Client: My target is a bacterial HicB-like antitoxin domain protein: MLYPIAISTGDGKHAWGVDIPDVPGCFSAGDNLNDAVAMASEAIKGHFEILAENGLPIPPAREVALHASNPKYAGCVWEAVEIIMSNAQR

The starting design is an 87-residue minibinder: MKSKEEVIKEVLEKLKKFESSKVKVTYGNGVITVITVDYNEELKKELKEAKEKLKNAMKKPEERVVLFFSDLKTGESERDVFEYEEN

In silico complex, binder last:
């Protein structure tokens, strides 16, 4: 299952912000959509590496529809990222 | 006068000394992420110093850096945005 990411556009020339609702405390940003998506992937990978190295479970991905009902994400652009780690490949 | 990139390098060098099985530090596209299951006093001090350095690092109006912090043991997290400020 892919992890949904909630992308908010910056104010014209500003950084794009990314929340990852299924990975608490994991955020990213980028200078454009493609960079924001790529940085979300890196942020999630780093998050999952520390969880795995400490024997903690990787949070499951849930459907966008569950998160889209949260008014916190109103007006965002939804994308999905597939997370592939060297020691947790799918 | 140090550039944004030079300050970020200094911050990363000091933070990455904490990298271990319990602390992960990453950087890309203006985003520094620190994730830990062992948020000790030494790391707290280094993060505070990093924030002070970053506050003064933006020299152009278009520049910014985001610092994300997550303590996975307690659930504490923080998002800090550092932007250009007029002197």
């Amino acid at each position: 299952m892919l992890y949904p990411i909630a992308i908010s556009t910056g104010d014209g020339k500003h950084a794009w912000g990314v929340d990852i609702p299924d990975v608490p405390g994991c955020f990213s940003a980028g200078d454009n959509l493609n960079d924001a998506v790529a940085m979300a992937s890196e942020a999630i990978k780093g998050h999952f590496e520390i969880l795995a190295e400490n024997g903690l479970p990787i949070p499951p991905a849930r459907e966008v529809a569950l998160h889209a009902s949260n008014p916190k994400y109103a007006g965002c652009v939804w994308e999905a990222v597939e997370i592939i780690m060297s020691n947790a490949q799918r | 006068m140090k550039s944004k990139e030079e300050v970020i390098k200094e911050v990363l060098e000091k933070l990455k000394k904490f990298e271990s099985s319990k602390v992960k530090v990453t950087y890309g596209n203006g985003v520094i992420t620190v994730i830990t299951v062992d948020y000790n006093e030494e790391l707290k001090k280094e993060l505070k110093e990093a924030k002070e350095k970053l506050k003064n690092a933006m020299k152009k109006p278009e520049e910014r850096v985001v610092l994300f912090f997550s303590d996975l043991k307690t659930g504490e997290s923080e998002r800090d945005v550092f932007e250009y400020e007029e002197n």

Where does it sit?

Consultant: It spans a target strand carrying Phe27, Ser28 and Ala29, the nearby loop residue Gly25, and a helical surface including Met39, His47, Ile50, Leu51 and Asn54. All structures and outcomes are computed rather than measured, so every verdict on binding is a prediction.

Client: The first trial is K24A/R64M/L72N. Binder Lys24 skims the target helix, Arg64 grazes target His14 and Ala15, and Leu72 rests against target His47 and Leu51. What happens?

Consultant: It ranks lower than the start, with no reliable placement on the target. Putting polar asparagine at a hydrophobic contact may contribute, but the mutations aren't separated.

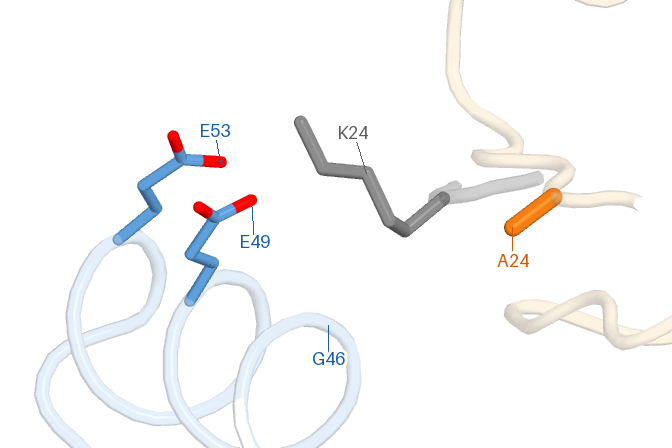
K24A overlaid on the earlier pose near target Gly46, Glu49 and Glu53, with the old side chain gray, the new one orange and target residues blue. Dashes in these pictures mark polar contacts in a single prediction; some don't hold up in repeat predictions, and the text doesn't count them.

Client: What about F68W alone? This binder strand residue lies against target Phe27 and Ser28.

Consultant: It is expected to hurt. No convincing complex emerges, perhaps because tryptophan is too bulky beside that target strand.

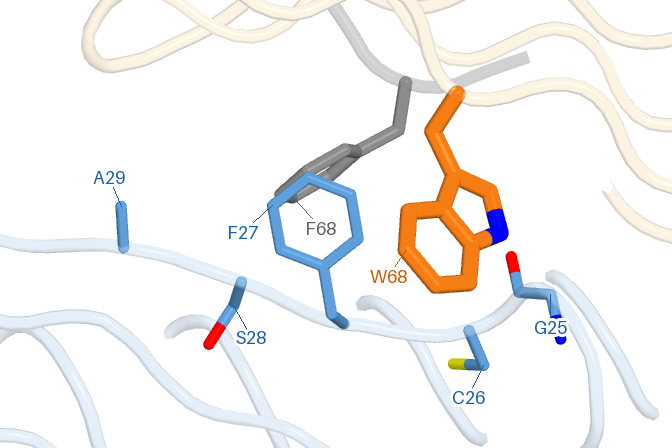
F68W beside target Phe27, Ser28 and Ala29.

Client: Next is S21L/K24N/F68V. Besides changing binder Lys24 and Phe68, it replaces loop residue Ser21, whose backbone hydrogen-bonds to target Asn54.

Consultant: By the score, it is inferior to the start. Its placement is uncertain, so contacts can't identify the cause.

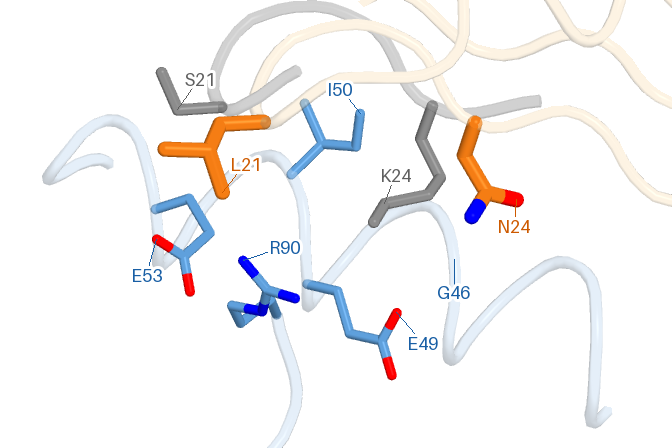
S21L/K24N near target Glu49, Ile50 and Glu53.

Client: And N29Y/I35M/S70D? Binder Asn29 meets target Asp35 and Met39, Ile35 meets target His47 and Ile50, and Ser70 hydrogen-bonds to target Gly25's backbone.

Consultant: This ranks lower, without a dependable pose. Charged aspartate can't donate serine's hydrogen bond, though any of the mutations could be responsible.

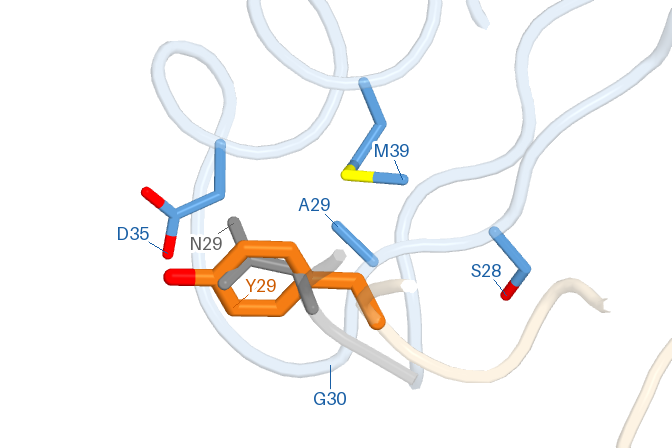
N29Y near target Asp35 and Met39.

Client: I35V/F68K/L72R changes the binder's hydrophobic contacts with target Phe27, His47, Ile50 and Leu51. How does it fare?

Consultant: It is inferior by the score, and the start remains the running best. No clear pose is predicted, plausibly because burying the new charges is costly.

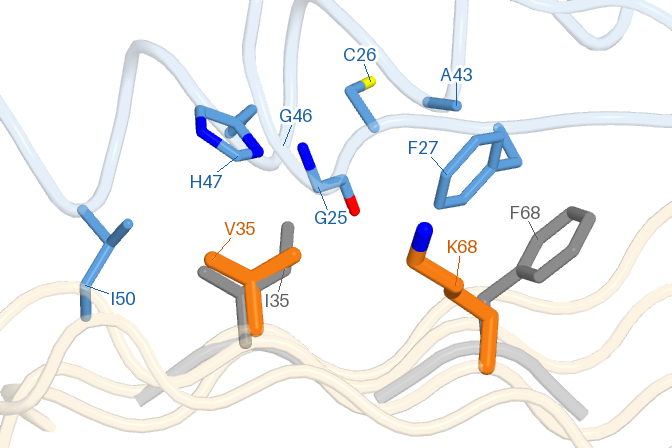
I35V/F68K overlaid on the earlier pose near target Phe27, His47 and Ile50.

Client: What of S21N/V23I/F68W? Binder Val23, on the first strand, only brushes target Ile50, while the other two have their starting contacts.

Consultant: The combination is expected to hurt, and its position on the target is unresolved. F68W did that alone, so we learn little about its companions.

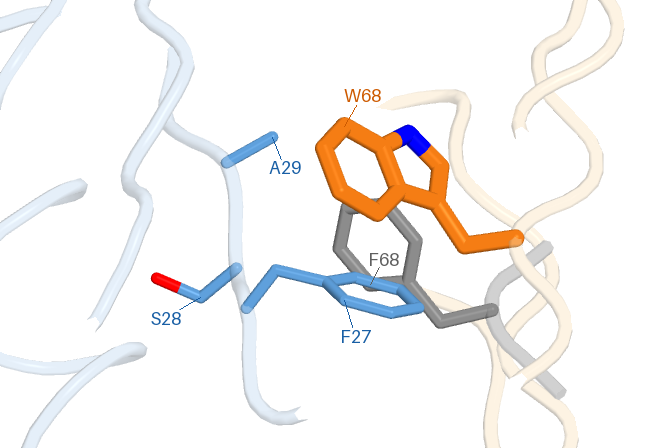
F68W with target Phe27, Ser28 and Ala29.

Client: Then comes L72V/S77G/V81E. Binder Leu72 sits in a loop against target His47 and Leu51. On the binder's fourth strand, Ser77 grazes target Gly25 and Val81 has no lasting contact.

Consultant: This ranks higher and becomes the running best. Val72 keeps leucine's partners, while Glu81 reaches target His14 and hydrogen-bonds to Ala15's backbone. Binder Gly75 also gains a backbone hydrogen bond with target Gly25. Better seating of the fourth strand may explain the gain.

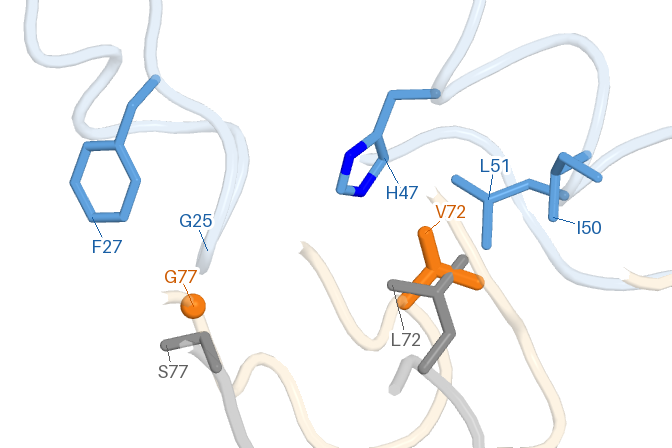
L72V/S77G near target Gly25, Phe27, His47 and Leu51.

Client: How about K24W/F68Y? Binder Lys24 now lies on target Gly46 and Ile50 and forms a salt bridge with Glu49. Binder Phe68 covers target Phe27 through Ala29.

Consultant: It is inferior to the running best by the score. Trp24 adds contact with target Glu42 but gives up the salt bridge, and Tyr68 retains only target Phe27. The lost charge pairing may matter, as may binder Ile35 leaving target Ile50.

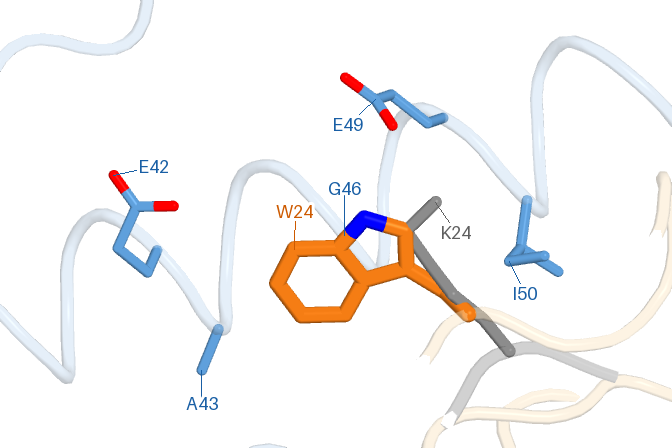
K24W among target Glu42, Gly46, Glu49 and Ile50.

Client: And F68V/K73R? That changes the same phenylalanine and a binder loop lysine with no consistent partner.

Consultant: This pair is expected to help and carries forward. Val68 touches only target Phe27, Arg73 remains free, and binder Arg79 gains contact with target Gly17. A smaller residue at 68 might let the neighboring strand settle, but its effect isn't isolated.

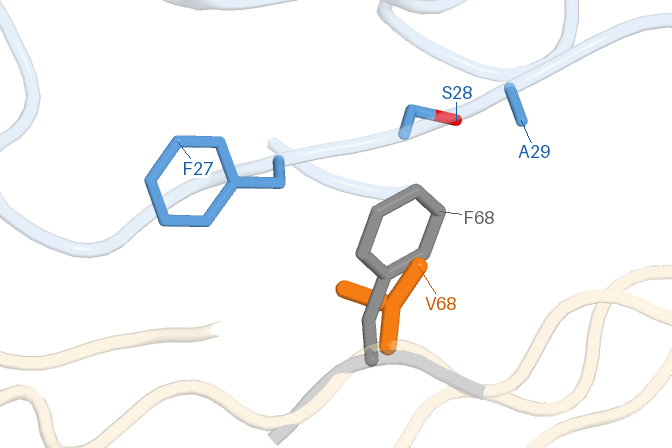
F68V beside target Phe27, Ser28 and Ala29.

Client: Next is I35M/E76L/G77I. On the binder's second strand, Ile35 nestles against target Gly46, His47 and Ile50. Binder Glu76 and Gly77 skim target Gly25, and Gly77 also grazes target Phe27.

Consultant: It ranks far lower. Met35 loses target Ile50, Leu76 finds no stable partner, and Ile77 presses against target Gly25 and Phe27. Binder Lys24 trades target Glu49 for Glu53, and binder Asn29 loses a hydrogen bond to target Asp35. The altered shapes may shift the whole sheet.

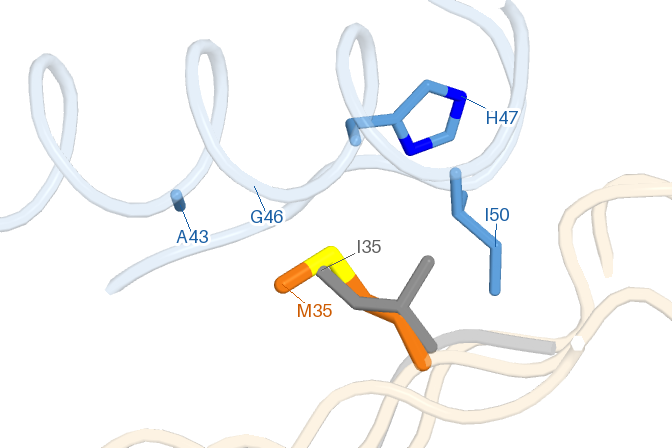
I35M near target Gly46, His47 and Ile50.

Client: What does V72W do? Binder Val72 currently touches target His47, Ile50 and Leu51.

Consultant: It is expected to hurt greatly. Tryptophan reaches target Val23, Pro24 and Pro59 but loses Ile50, and the backbone bond between binder Gly75 and target Gly25 disappears. The large ring probably pushes those backbones apart, outweighing its added contacts.

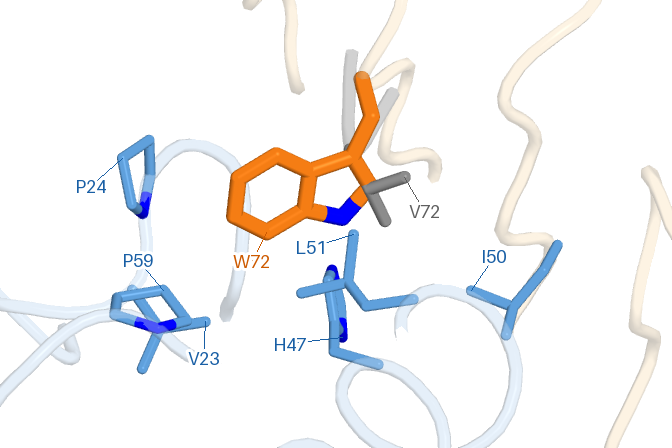
V72W among target Val23, Pro24, His47, Leu51 and Pro59.

Client: And R64D? On the binder's third strand, Arg64 hydrogen-bonds to target Lys13's backbone, lies along His14 and Ala15, and forms a salt bridge with Asp31.

Consultant: That ranks lower. Asp64 loses those interactions and puts negative charge near target Asp31, so attraction likely becomes repulsion.

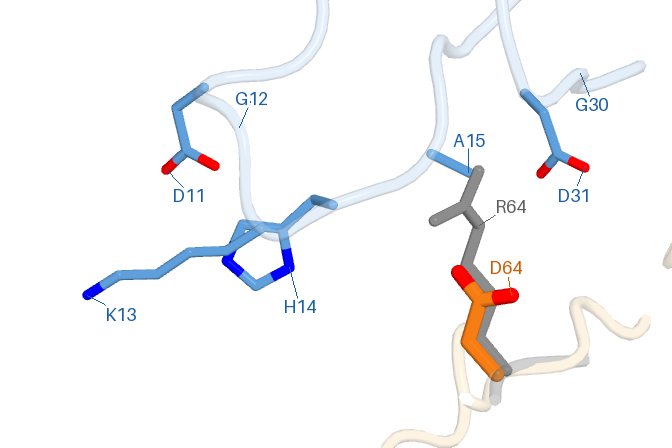
R64D near target Lys13, His14, Ala15 and Asp31.

Client: V37A trims a binder loop residue touching target Ile50 and Asn54. What follows?

Consultant: It is superior by the score, giving a new running best. Ala37 keeps only target Asn54, while binder Arg73 now reaches target Leu56. Less bulk may let the neighboring loop approach.

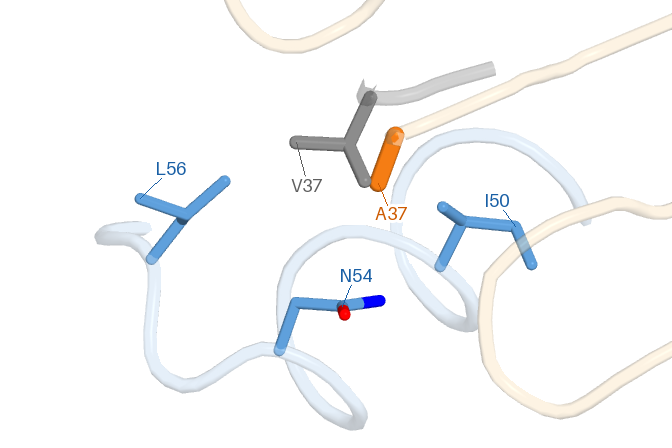
V37A beside target Ile50, Asn54 and Leu56.

Client: What about K22A/G28K/S70A? Binder Lys22 brushes target Ile50 and Asn54, Gly28 just reaches target Met39, and Ser70 hydrogen-bonds to target Gly25's backbone.

Consultant: The design ranks higher, and all three carry forward. Lys28 lies against target Met39, while Ala70 gives up the hydrogen bond and only skims target Gly25 and His47. Lysine's hydrocarbon stem may suit methionine, though no single mutation can take credit.

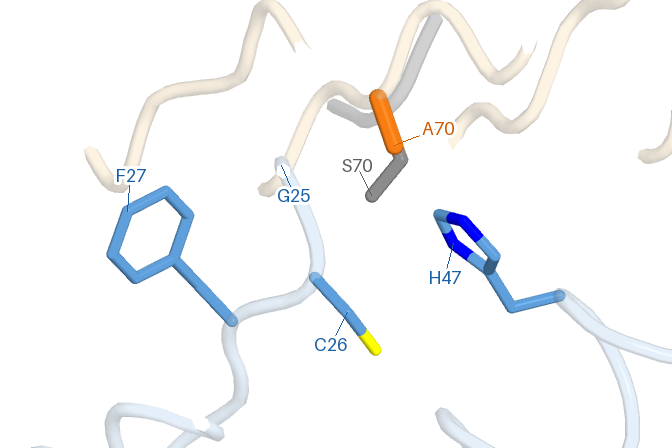
S70A near target Gly25, Phe27 and His47.

Client: Then V23I/A37Y/R79M? Binder Val23 grazes target Ile50, and Ala37 touches target Asn54. Binder Arg79 lies over target Gly17 and Phe27, hydrogen-bonds to Val18's backbone and pairs with Asp19.

Consultant: By the score, it is far inferior. Ile23 remains peripheral, and Met79 keeps only target Phe27. Tyr37 reaches target Leu56, which binder Arg73 loses. Both the missing polar bonds and crowding at 37 are plausible causes.

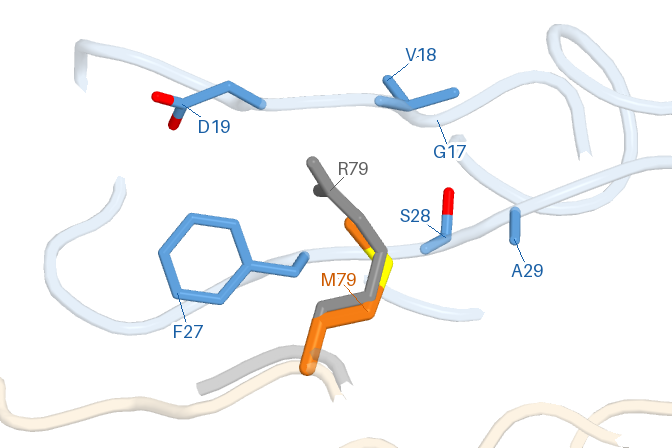
R79M near target Gly17, Val18, Asp19 and Phe27.

Client: And E83P? Glu83, on the binder's fourth strand, hydrogen-bonds to target His14.

Consultant: The ranking is essentially unchanged, so the running best keeps glutamate. Pro83 touches target Lys13, and binder Glu81 takes up a hydrogen bond to target His14, possibly compensating.

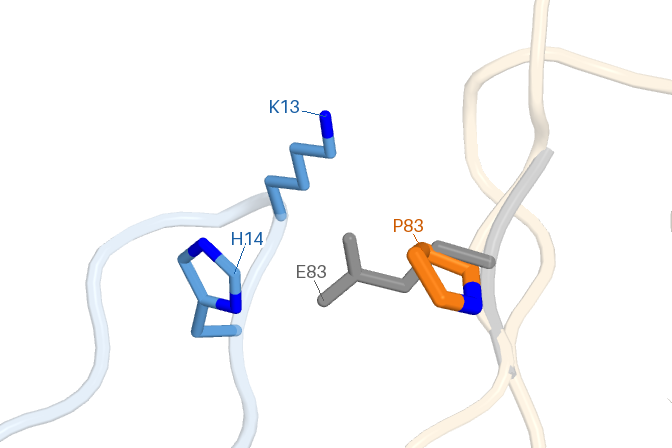
E83P beside target Lys13 and His14.

Client: Which design is best overall?

Consultant: The one carrying K22A/G28K/V37A/F68V/S70A/L72V/K73R/S77G/V81E. It ranks far higher than the start and has a confidently predicted interface. Its sequence is: MKSKEEVIKEVLEKLKKFESSAVKVTYKNGVITVITADYNEELKKELKEAKEKLKNAMKKPEERVVLVFADVRTGEGERDEFEYEEN

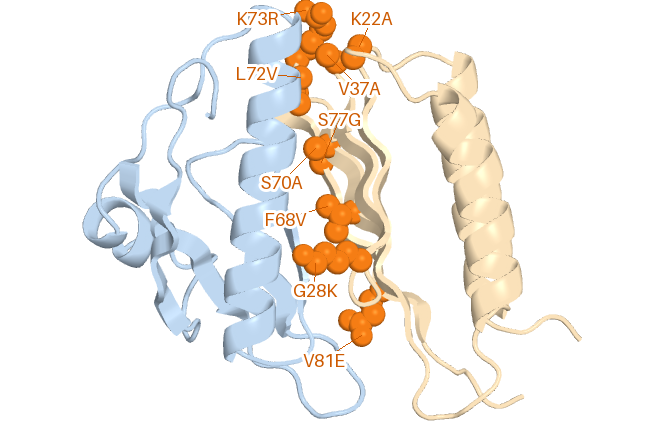
The final complex, with the target pale blue, the binder pale orange and side chains that differ from the start as orange spheres.

Client: So what does this target want from a binder?

Consultant: The predictions favor compact hydrophobic side chains in the center: binder Ile35 and Val72 against target His47 and Ile50, Val68 against target Phe27, and Val31 and Val66 against target Ala29. They also favor small Ala37 beside target Asn54, and room for binder Gly75 to bond with target Gly25's backbone.

Around that center, the favored design matches polar partners. Binder Arg64, Arg79 and Lys24 pair with target Asp31, Asp19 and Glu49, respectively, though only Arg64 is tested alone. Binder Ser21 and Asn29 hydrogen-bond to the target helix, Lys28 rests on target Met39, and Glu81 and Glu83 engage the target loop at His14 and Ala15.

The clearest things to avoid are tryptophan at binder positions 68 or 72 and negative charge at 64. Combined mutations also cast doubt on charges at the central hydrophobic positions and on replacing Arg79. Overall, the predictions favor a close fit that preserves backbone bonds and charge pairs over extra contact from bulky side chains.